# An antibody Fv against a LytTR family DNA-binding domain

The surface covered by this binder consisted of strands and loops that mixed charged side chains with exposed backbone and a few isoleucines. It belonged to a LytTR family DNA-binding domain-containing protein from Bacillota. Nothing was measured in the laboratory: all structures and effects on binding were a model's predictions.

Target sequence: MINFDDIVMFEKNSRAVNLYTKDHDIIKFYENFDDLDSRIPPNFFKTYKSYIVNLKLIHKVIPTSKSSLEIKFINFQESATLSK

Starting Fv: VH: EVQLVESGGGLVQPGGSLRLSCAASGFTISTGLMHWVRQAPGKGLEWVSAISPKLGTTYYADSVKGRFTISRDNSKNTLYLQMNSLRAEDTAVYYCARPDPSDPYRGWLFAVWGQGTLVTVSS VL: DIQMTQSPSSLSASVGDRVTITCQASQDIWDYLNWYQQKPGKAPKLLIYDATKLQTGVPSRFSGSGSGTDFTFTISSLQPEDIATYYCQQNERRPVTFGQGTKVEIK

This is the structural model for those sequences.
Amino acid sequence: MINFDDIVMFEKNSRAVNLYTKDHDIIKFYENFDDLDSRIPPNFFKTYKSYIVNLKLIHKVIPTSKSSLEIKFINFQESATLSK
Amino acid sequence: EVQLVESGGGLVQPGGSLRLSCAASGFTISTGLMHWVRQAPGKGLEWVSAISPKLGTTYYADSVKGRFTISRDNSKNTLYLQMNSLRAEDTAVYYCARPDPSDPYRGWLFAVWGQGTLVTVSS
Amino acid sequence: DIQMTQSPSSLSASVGDRVTITCQASQDIWDYLNWYQQKPGKAPKLLIYDATKLQTGVPSRFSGSGSGTDFTFTISSLQPEDIATYYCQQNERRPVTFGQGTKVEIK
């Protein structure tokens, strides 16, 4: 059982979704991102198509190019990318 | 009270195998990431491997992938490192380490360390 | 991989001196920088985390500063028990990596 507060982000990787936890677990499952987004709490934000991020756990958001941002999380080594 | 004790180091020939153990006391190893970090004689520190507390997600340095296997036995409160296909460059003191039990989400911060166990790979 | 480069490789100082060690990351690691002390024959001990925060039980003469790529570790007044090798370590991304170490001696 995984609390939403313990979820750092969801990452879409081909057909799989990778769920990253504050405990540094990675859970792989298969689900459509739009369906997933409809069932999660409002403190999660869907980037374009690749990530759903926990806004409460964001540490910094940093430009990496003219058209992309990197989202860094508190106490975490994985990041999300937001492309324009 | 919080303690990690490594064992199982020794002398082994190239291509050989060795299993290291790390016994924990004063906390439950399933509460935070557990790590192996090594230090070649006279050299700096190198992170080797990690295992997550709940589901056992494993992480490996590129230099050891496919040769080393991290595992744990929660009933014995013990972390393991199975080392296969050992090479001379694997010679090091091997430490187990973890985040502070009071702040386990800082998983890649090494607040608790064992004393280390020496592994020598030499013909 | 992120390379961490420390300066100097070694230094000698007198008791009471201010000692400064620098650490440079090969790319931006923001404040994901930690400092460890390793006395001869012993395991490393965490001193500073998140660039500036003092670990519980660590004397206040130890401090850290910096962000981005350039970091500084300071001992405000060197004590005899501070003879050790000091390592910086980044945990911004995997694999986490350490500097090569700075050996501090009393002259």
């Amino acid at each position: 059982m995984i609390n939403f507060d313990d979820i750092v982000m969801f990452e879409k990787n081909s057909r799989a979704v990778n769920l990253y936890t504050k405990d540094h677990d990675i859970i792989k499952f298969y689900e459509n991102f739009d369906d997933l987004d409809s069932r999660i709490p409002p403190n999660f934000f869907k980037t374009y198509k690749s990530y759903i991020v926990n806004l409460k756990l964001i540490h910094k958001v940093i430009p990496t190019s003219k058209s992309s941002l990197e989202i860094k999380f508190i106490n975490f080594q994985e990041s999300a990318t937001l492309s324009k | 009270e919080v303690q990690l004790v490594e064992s199982g180091g020794g002398l082994v020939q190239p291509g050989g195998s060795l299993r290291l153990s790390c016994a924990a006391s004063g906390f439950t190893i399933s509460t935070g990431l557990m790590h192996w970090v090594r230090q070649a004689p006279g050299k700096g520190l190198e992170w080797v491997s990690a295992i997550s507390p709940k589901l056992g997600t494993t992480y490996y340095a590129d230099s050891v992938k496919g040769r080393f296997t991290i595992s744990r036995d929660n009933s014995k409160n013990t972390l393991y490192l199975q080392m296969n296909s050992l090479r001379a460059e694997d010679t090091a003191v091997y430490y187990c380490a973890r985040p502070d039990p009071s702040d386990p989400y800082r998983g890649w911060l090494f607040a608790v360390w064992g004393q280390g166990t020496l592994v020598t790979v030499s013909s | 991989d992120i390379q961490m480069t420390q300066s100097p490789s070694s230094l000698s100082a007198s008791v009471g001196d201010r000692v400064t060690i620098t650490c440079q990351a090969s790319q931006d690691i923001w404040d994901y920088l930690n400092w460890y002390q390793q006395k001869p024959g012993k395991a490393p001990k965490l001193l500073i985390y998140d660039a500036t925060k003092l670990q519980t039980g660590v004397p206040s003469r130890f401090s850290g500063s910096g962000s981005g790529t350039d970091f500084t570790f300071t001992i405000s007044s060197l004590q005899p028990e501070d003879i050790a090798t000091y390592y910086c370590q980044q945990n911004e991304r995997r694999p986490v990596t350490f500097g090569q170490g700075t050996k501090v001696e009393i002259k």

Numbering runs sequentially along each chain and follows no antibody scheme. Binder residues are marked HC (heavy chain) or LC (light chain), and unmarked residues are the target's.

At the start, the HC loops covered Lys22 to Ile27 and reached Asn75 and Gln77. The LC loops covered His59, Lys60, Ile62 and much of the stretch from Glu70 to Glu78. Each variant was made from the best design so far and compared with it.

## The CDR1 loops

Changing LC tryptophan 30 to tyrosine left the modelled interaction about the same. Both rings rested against Lys60 and Ile62, and the tyrosine also touched Lys72 and hydrogen bonded to Glu70. The extra contacts brought no clear benefit, and tryptophan stayed.

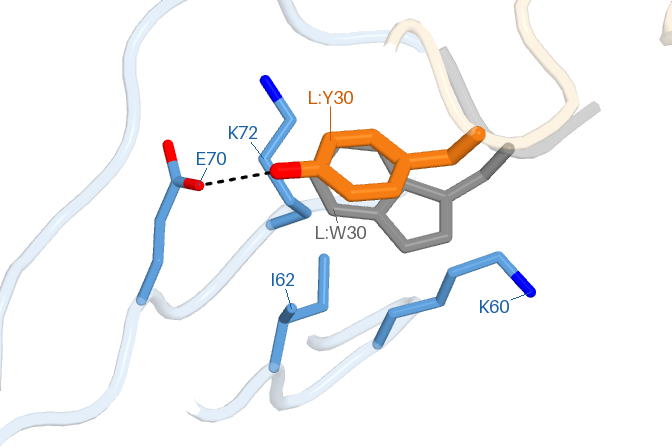
LC tryptophan 30 to tyrosine near Lys60, Ile62, Glu70 and Lys72, with the old side chain gray, the new one orange and target residues blue. These views use one predicted model apiece and draw its polar contacts as dashes; a bond that most other predictions lack is treated as absent in the text.

With HC leucine 33 to tyrosine, the modelled interaction became far weaker. The leucine, in CDR-H1, had lain against His24, whereas the variant could not be docked reliably. A large ring with a hydroxyl may have fitted poorly there.

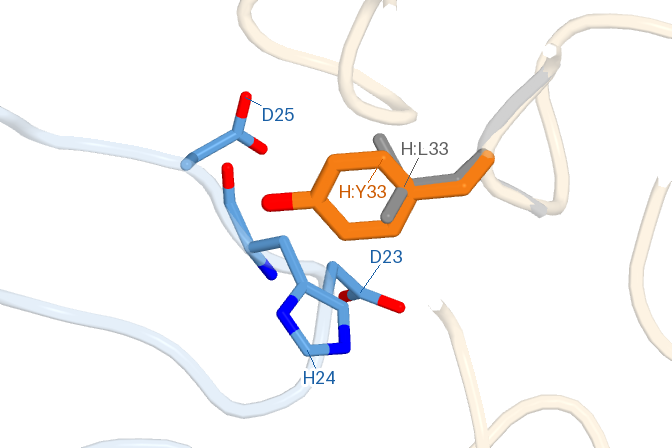
HC leucine 33 to tyrosine, laid onto the earlier design's pose, beside Asp23, His24 and Asp25.

## CDR-H3 and the neighbouring light-chain loops

HC aspartate 103 to tyrosine scored about level with the best design so far. Neither residue made lasting contact with the target, which probably explained the tolerance. HC Arg106 lost its hydrogen bond to Asn75 at no evident cost, and the substitution was dropped.

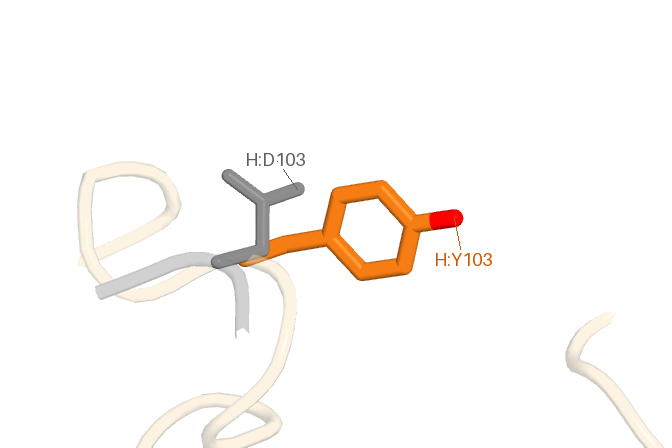
HC aspartate 103 to tyrosine, with no target residue close enough to be drawn.

Together, HC tyrosine 105 to serine, LC tyrosine 32 to glutamate and LC asparagine 91 to serine made little predicted difference. HC Ser105 gave up contacts with Lys22 and His24 and hydrogen bonded to Asn75, which HC Arg106 released. LC Glu32 lost the tyrosine's hold on His59 and the Phe73 backbone, while LC Ser91 preserved the backbone bond to Gln77. A new salt bridge from LC Glu92 to Lys60 may have offset the losses. None of the substitutions was kept.

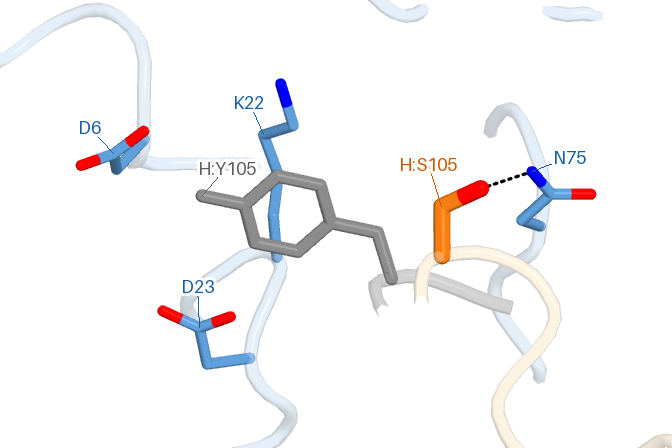
HC tyrosine 105 to serine, with Asp6, Lys22, Asp23 and Asn75.

## Around His24 and Ile26

HC leucine 33 to glutamine made binding less likely, by the model. No dependable placement emerged, so the fate of the His24 contact was uncertain. Glutamine is close to leucine in size but polar, which suggested that nonpolar character mattered here.

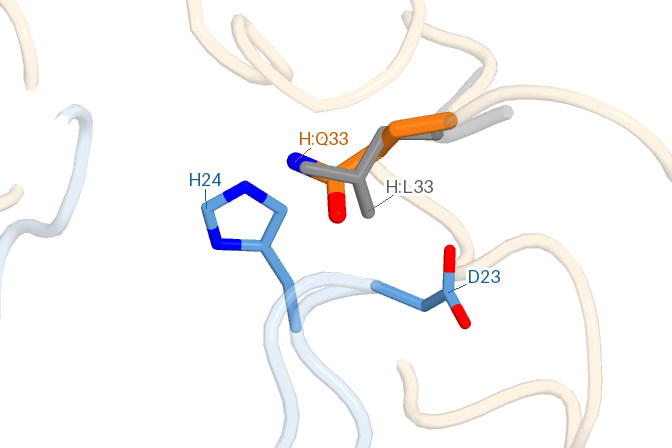
HC leucine 33 to glutamine, beside Asp23 and His24.

HC tyrosine 59 to aspartate left the prediction essentially unchanged. This CDR-H2 tyrosine had touched Ile26 and hydrogen bonded to the His24 backbone, and the shorter aspartate did neither. HC Thr57 also lost its bond to Asp25, and HC Lys54 its close fit against Asp23. New backbone bonds from HC Lys54 to Asp25 and from HC Gly107 to His24 may have compensated. Tyrosine was retained.

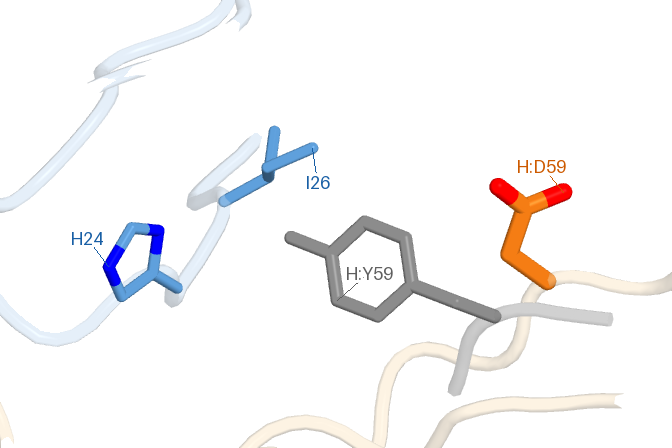
HC tyrosine 59 to aspartate, with His24 and Ile26.

## The Asp25 strand and the Lys72 patch

A variant combining HC leucine 55 to aspartate, LC tyrosine 32 to glutamate and LC glutamate 92 to tryptophan scored below the best design so far. Its position on the target was uncertain. It put a negative charge where leucine had covered Asp25 and Ile27, removed the ring beside His59, and took away the salt-bridge partner of Lys72. Any of these could have contributed.

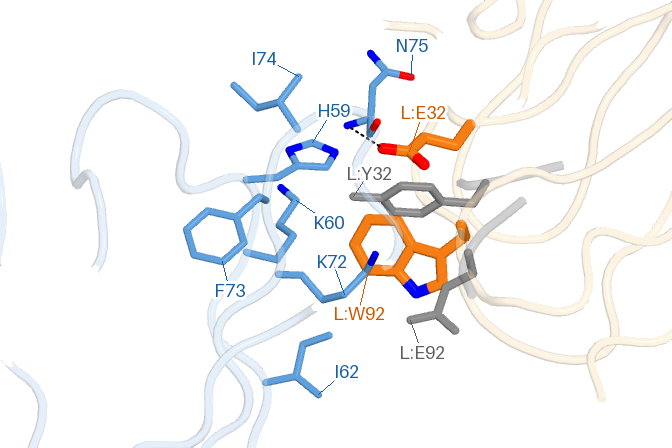
LC glutamate 92 to tryptophan and LC tyrosine 32 to glutamate, with target residues including His59, Lys60, Lys72 and Phe73.

HC leucine 33 to lysine was far less likely to bind, by the model, and again yielded no trustworthy complex. Tyrosine, glutamine and lysine all reach farther than leucine and carry polar ends, so the space beside His24 appeared to prefer a compact, nonpolar side chain.

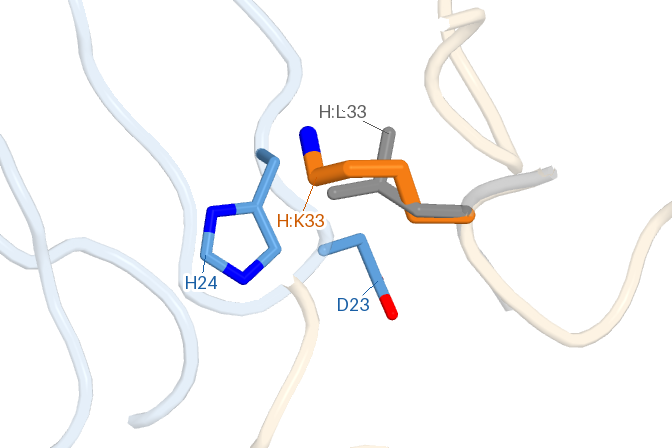
HC leucine 33 to lysine, laid onto the earlier design's pose, beside Asp23 and His24.

The modelled interaction got stronger with HC leucine 55 to valine, which was carried forward. Valine kept the backbone bond to Asp25 and the contact with Asp25 and Ile27. HC Lys54 gained a backbone bond to Asp25 and eased away from Asp23, while HC Thr57 lost its bond to Asp25. Those shifts had also accompanied HC Asp59 without benefit, so the contacts alone did not explain the gain. The shorter, branched side chain may simply have fitted better.

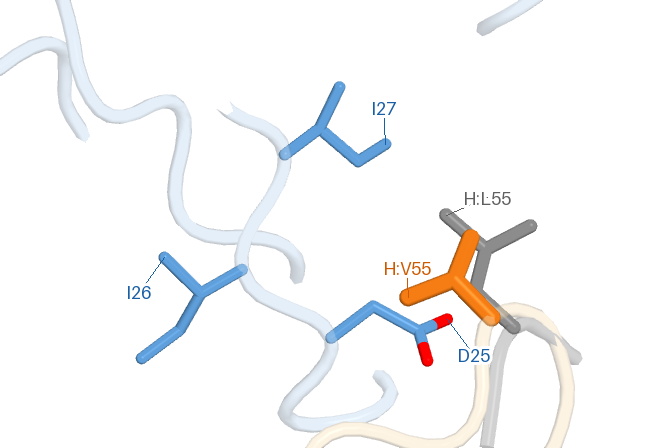
HC leucine 55 to valine, with Asp25, Ile26 and Ile27.

## CDR-H2 and CDR-L3 at the acidic residues

Introducing HC proline 53 to arginine, HC lysine 54 to tyrosine and LC arginine 94 to asparagine gave a far weaker modelled interaction. The proline had sat against Asp23, the lysine had formed a salt bridge with it, and the arginine had paired with Glu78. No convincing arrangement was found for the variant. Lost charge pairing and an altered loop shape were both plausible causes.

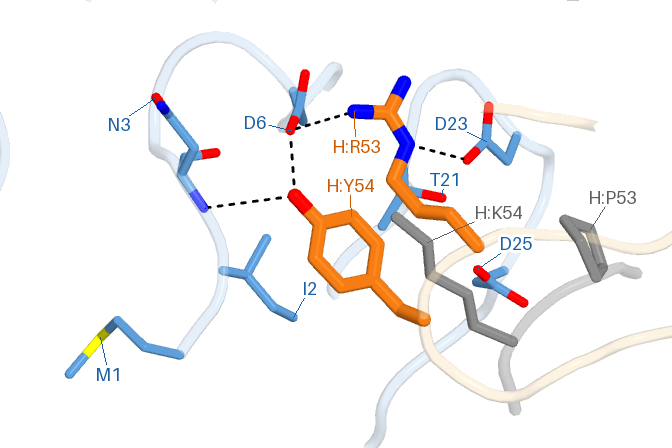
HC lysine 54 to tyrosine and HC proline 53 to arginine, with target residues including Asp6, Thr21, Asp23 and Asp25.

HC serine 52 to glycine scored above the best design so far and was adopted. Serine had hydrogen bonded to Asp25, which glycine only grazed. However, the backbones of HC Gly56 and HC Thr57 now bonded to Asp25, and the earlier HC Thr57 bond returned. Removing the side chain probably let the loop close around the aspartate. An unfavorable approach between LC Glu92 and Glu70 also disappeared.

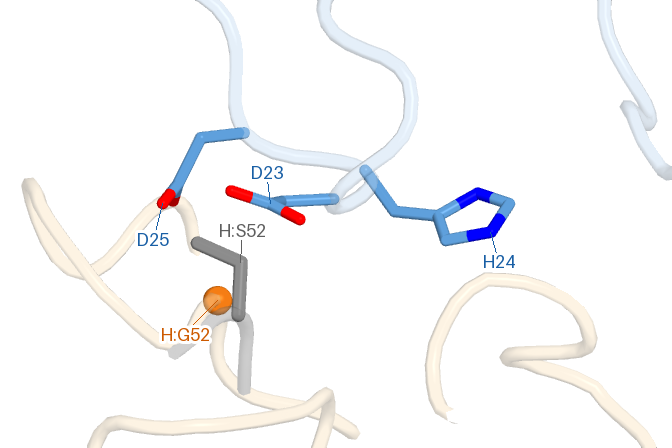
HC serine 52 to glycine, with Asp23, His24 and Asp25.

After HC tyrosine 59 to threonine, the design scored far below its parent. Threonine made no persistent target contact, and the bond to the His24 backbone was gone. Aspartate had lost that bond without penalty, so its absence was an incomplete explanation. The intervening CDR-H2 substitutions, or threonine's branched shape, may have mattered.

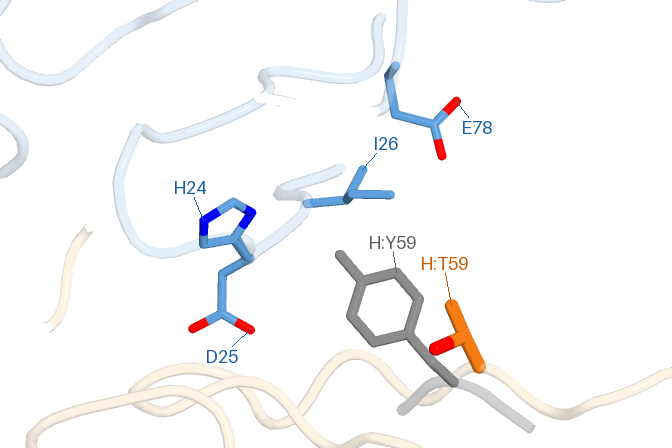
HC tyrosine 59 to threonine, with His24, Asp25, Ile26 and Glu78.

HC glycine 52 to lysine, LC asparagine 91 to tyrosine and LC glutamate 92 to asparagine together made binding far less likely, by the model. The complex could not be placed with confidence. The variant added bulk beside both Asp25 and Gln77 and removed the charge facing Lys72, and these effects could not be separated.

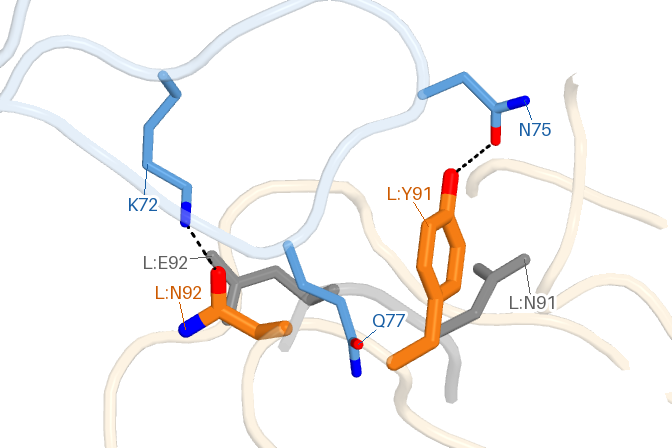
LC glutamate 92 to asparagine and LC asparagine 91 to tyrosine, with Lys72, Asn75 and Gln77.

The modelled interaction weakened with HC valine 55 to glycine, HC tyrosine 105 to serine and LC glutamate 92 to tryptophan. HC Gly55 lost its contacts with Asp25 and Ile27, and neighbouring HC Lys54 let go of Asp23 and Asp25. HC Ser105 still touched Lys22 and made backbone bonds to Asp23 and His24. LC Trp92 lay against Ile62 and Lys72 but could form no salt bridge. A loosened CDR-H2 and the missing charge pair were both possible causes.

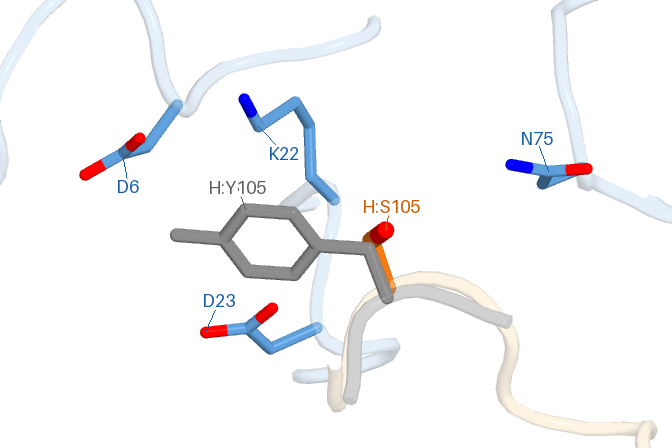
HC tyrosine 105 to serine, with Asp6, Lys22, Asp23 and Asn75.

## From Lys60 to Gln77

LC tryptophan 30 to tyrosine, now tried alongside HC Gly52 and HC Val55, scored about even. Tyrosine kept the contacts with Lys60 and Ile62 but lacked tryptophan's reach to Lys72. Either ring seemed adequate in this setting, and tryptophan remained.

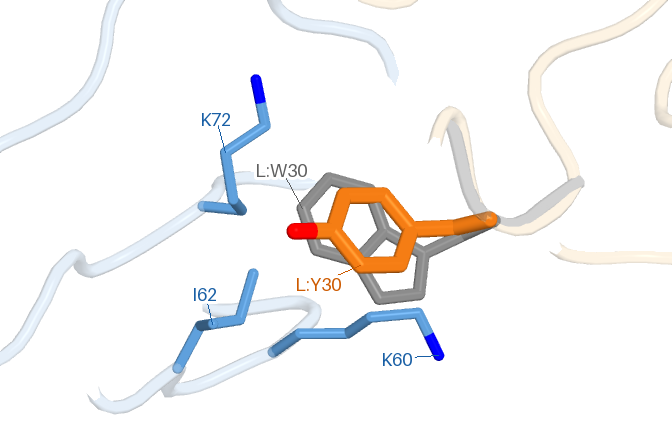
LC tryptophan 30 to tyrosine, with Lys60, Ile62 and Lys72.

LC glutamate 92 to aspartate produced no clear change in predicted binding. The shorter acid lost some close contact with Lys72 but preserved the salt bridge and backbone bond, suggesting that either length could serve. It was not adopted on its own.

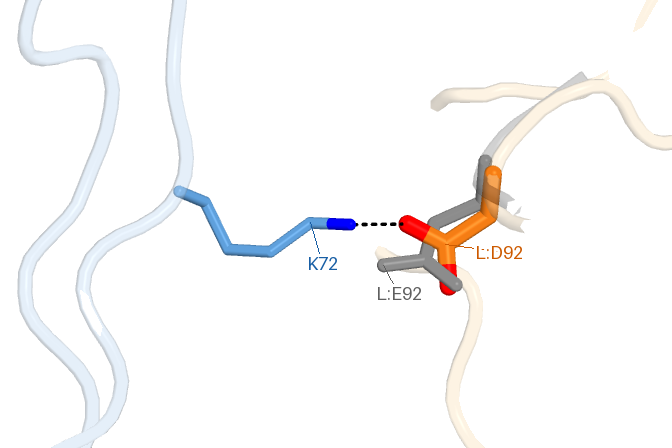
LC glutamate 92 to aspartate, beside Lys72.

The combination of HC tryptophan 108 to phenylalanine, LC asparagine 91 to threonine and LC glutamate 92 to aspartate strengthened the modelled interaction, and all three were kept. HC Phe108 still lay against His24 and Gln77, without tryptophan's hydrogen bonds. LC Thr91 maintained the backbone bond to Gln77, and LC Asp92 the pairing with Lys72, while LC Tyr32 lost its bond to the Phe73 backbone. Since LC Asp92 alone had been neutral, the gain probably involved one or both of the other substitutions, although the contacts did not show how.

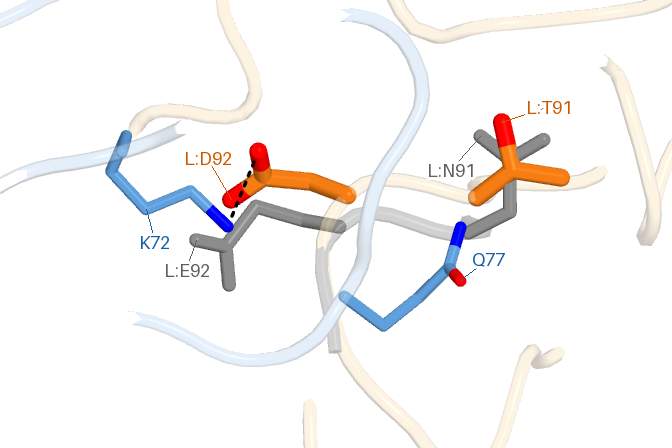
LC glutamate 92 to aspartate and LC asparagine 91 to threonine, with Lys72 and Gln77.

On this background, LC tryptophan 30 to tyrosine scored below the best design so far and was rejected. Tyrosine touched Lys60, Ile62 and Lys72, and LC Tyr32 regained its bond to Phe73, but LC Asp92 lost its backbone bond to Lys72. A previously neutral substitution may have become costly because its neighbours had changed.

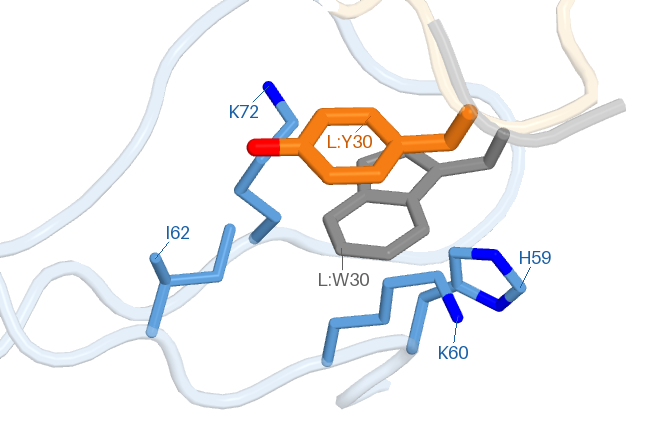
LC tryptophan 30 to tyrosine, with His59, Lys60, Ile62 and Lys72.

## The whole interface

The best design overall differed from the start by HC Gly52, HC Val55, HC Phe108, LC Thr91 and LC Asp92. It scored far above the starting Fv, although its predicted interface was only moderately confident.

Final Fv: VH: EVQLVESGGGLVQPGGSLRLSCAASGFTISTGLMHWVRQAPGKGLEWVSAIGPKVGTTYYADSVKGRFTISRDNSKNTLYLQMNSLRAEDTAVYYCARPDPSDPYRGFLFAVWGQGTLVTVSS VL: DIQMTQSPSSLSASVGDRVTITCQASQDIWDYLNWYQQKPGKAPKLLIYDATKLQTGVPSRFSGSGSGTDFTFTISSLQPEDIATYYCQQTDRRPVTFGQGTKVEIK

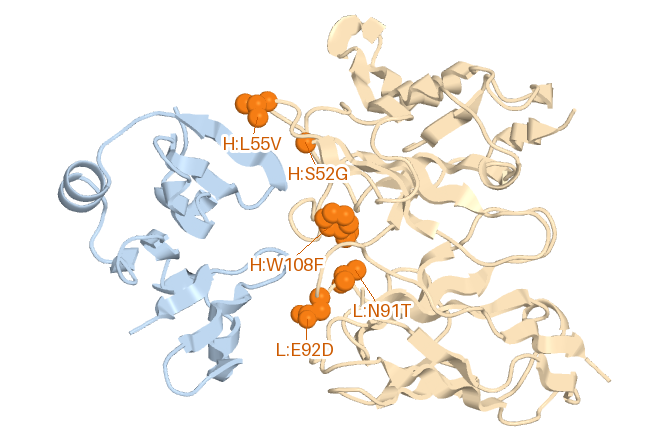
The whole final complex, with the target pale blue, the binder pale orange and side chains that differ from the start as orange spheres.

## What the predictions favored

Asp23 to Ile27 appeared to anchor the heavy chain. The predictions favored a CDR-H2 that offered its backbone to Asp25, with glycine at HC 52, a small nonpolar valine at HC 55 and a hydrogen-bonding threonine at HC 57. Around His24, they favored leucine at HC 33 and tyrosine at HC 59, and accepted phenylalanine at HC 108.

The light chain presented tryptophan at LC 30 to Lys60 and Ile62, a small polar residue at LC 91 to Gln77, and an acid at LC 92 to Lys72. HC Lys54, LC Arg93 and LC Arg94 paired with Asp23, Glu70 and Glu78, respectively, though none was tested alone.

The clearest things to avoid were longer, polar side chains at HC 33 and, in the altered CDR-H2, threonine at HC 59. Variants that removed the acid at LC 92, put aspartate or glycine at HC 55, or added bulk at HC 52 or HC 53 also had weaker predicted binding, but each carried other substitutions, so those warnings were less certain.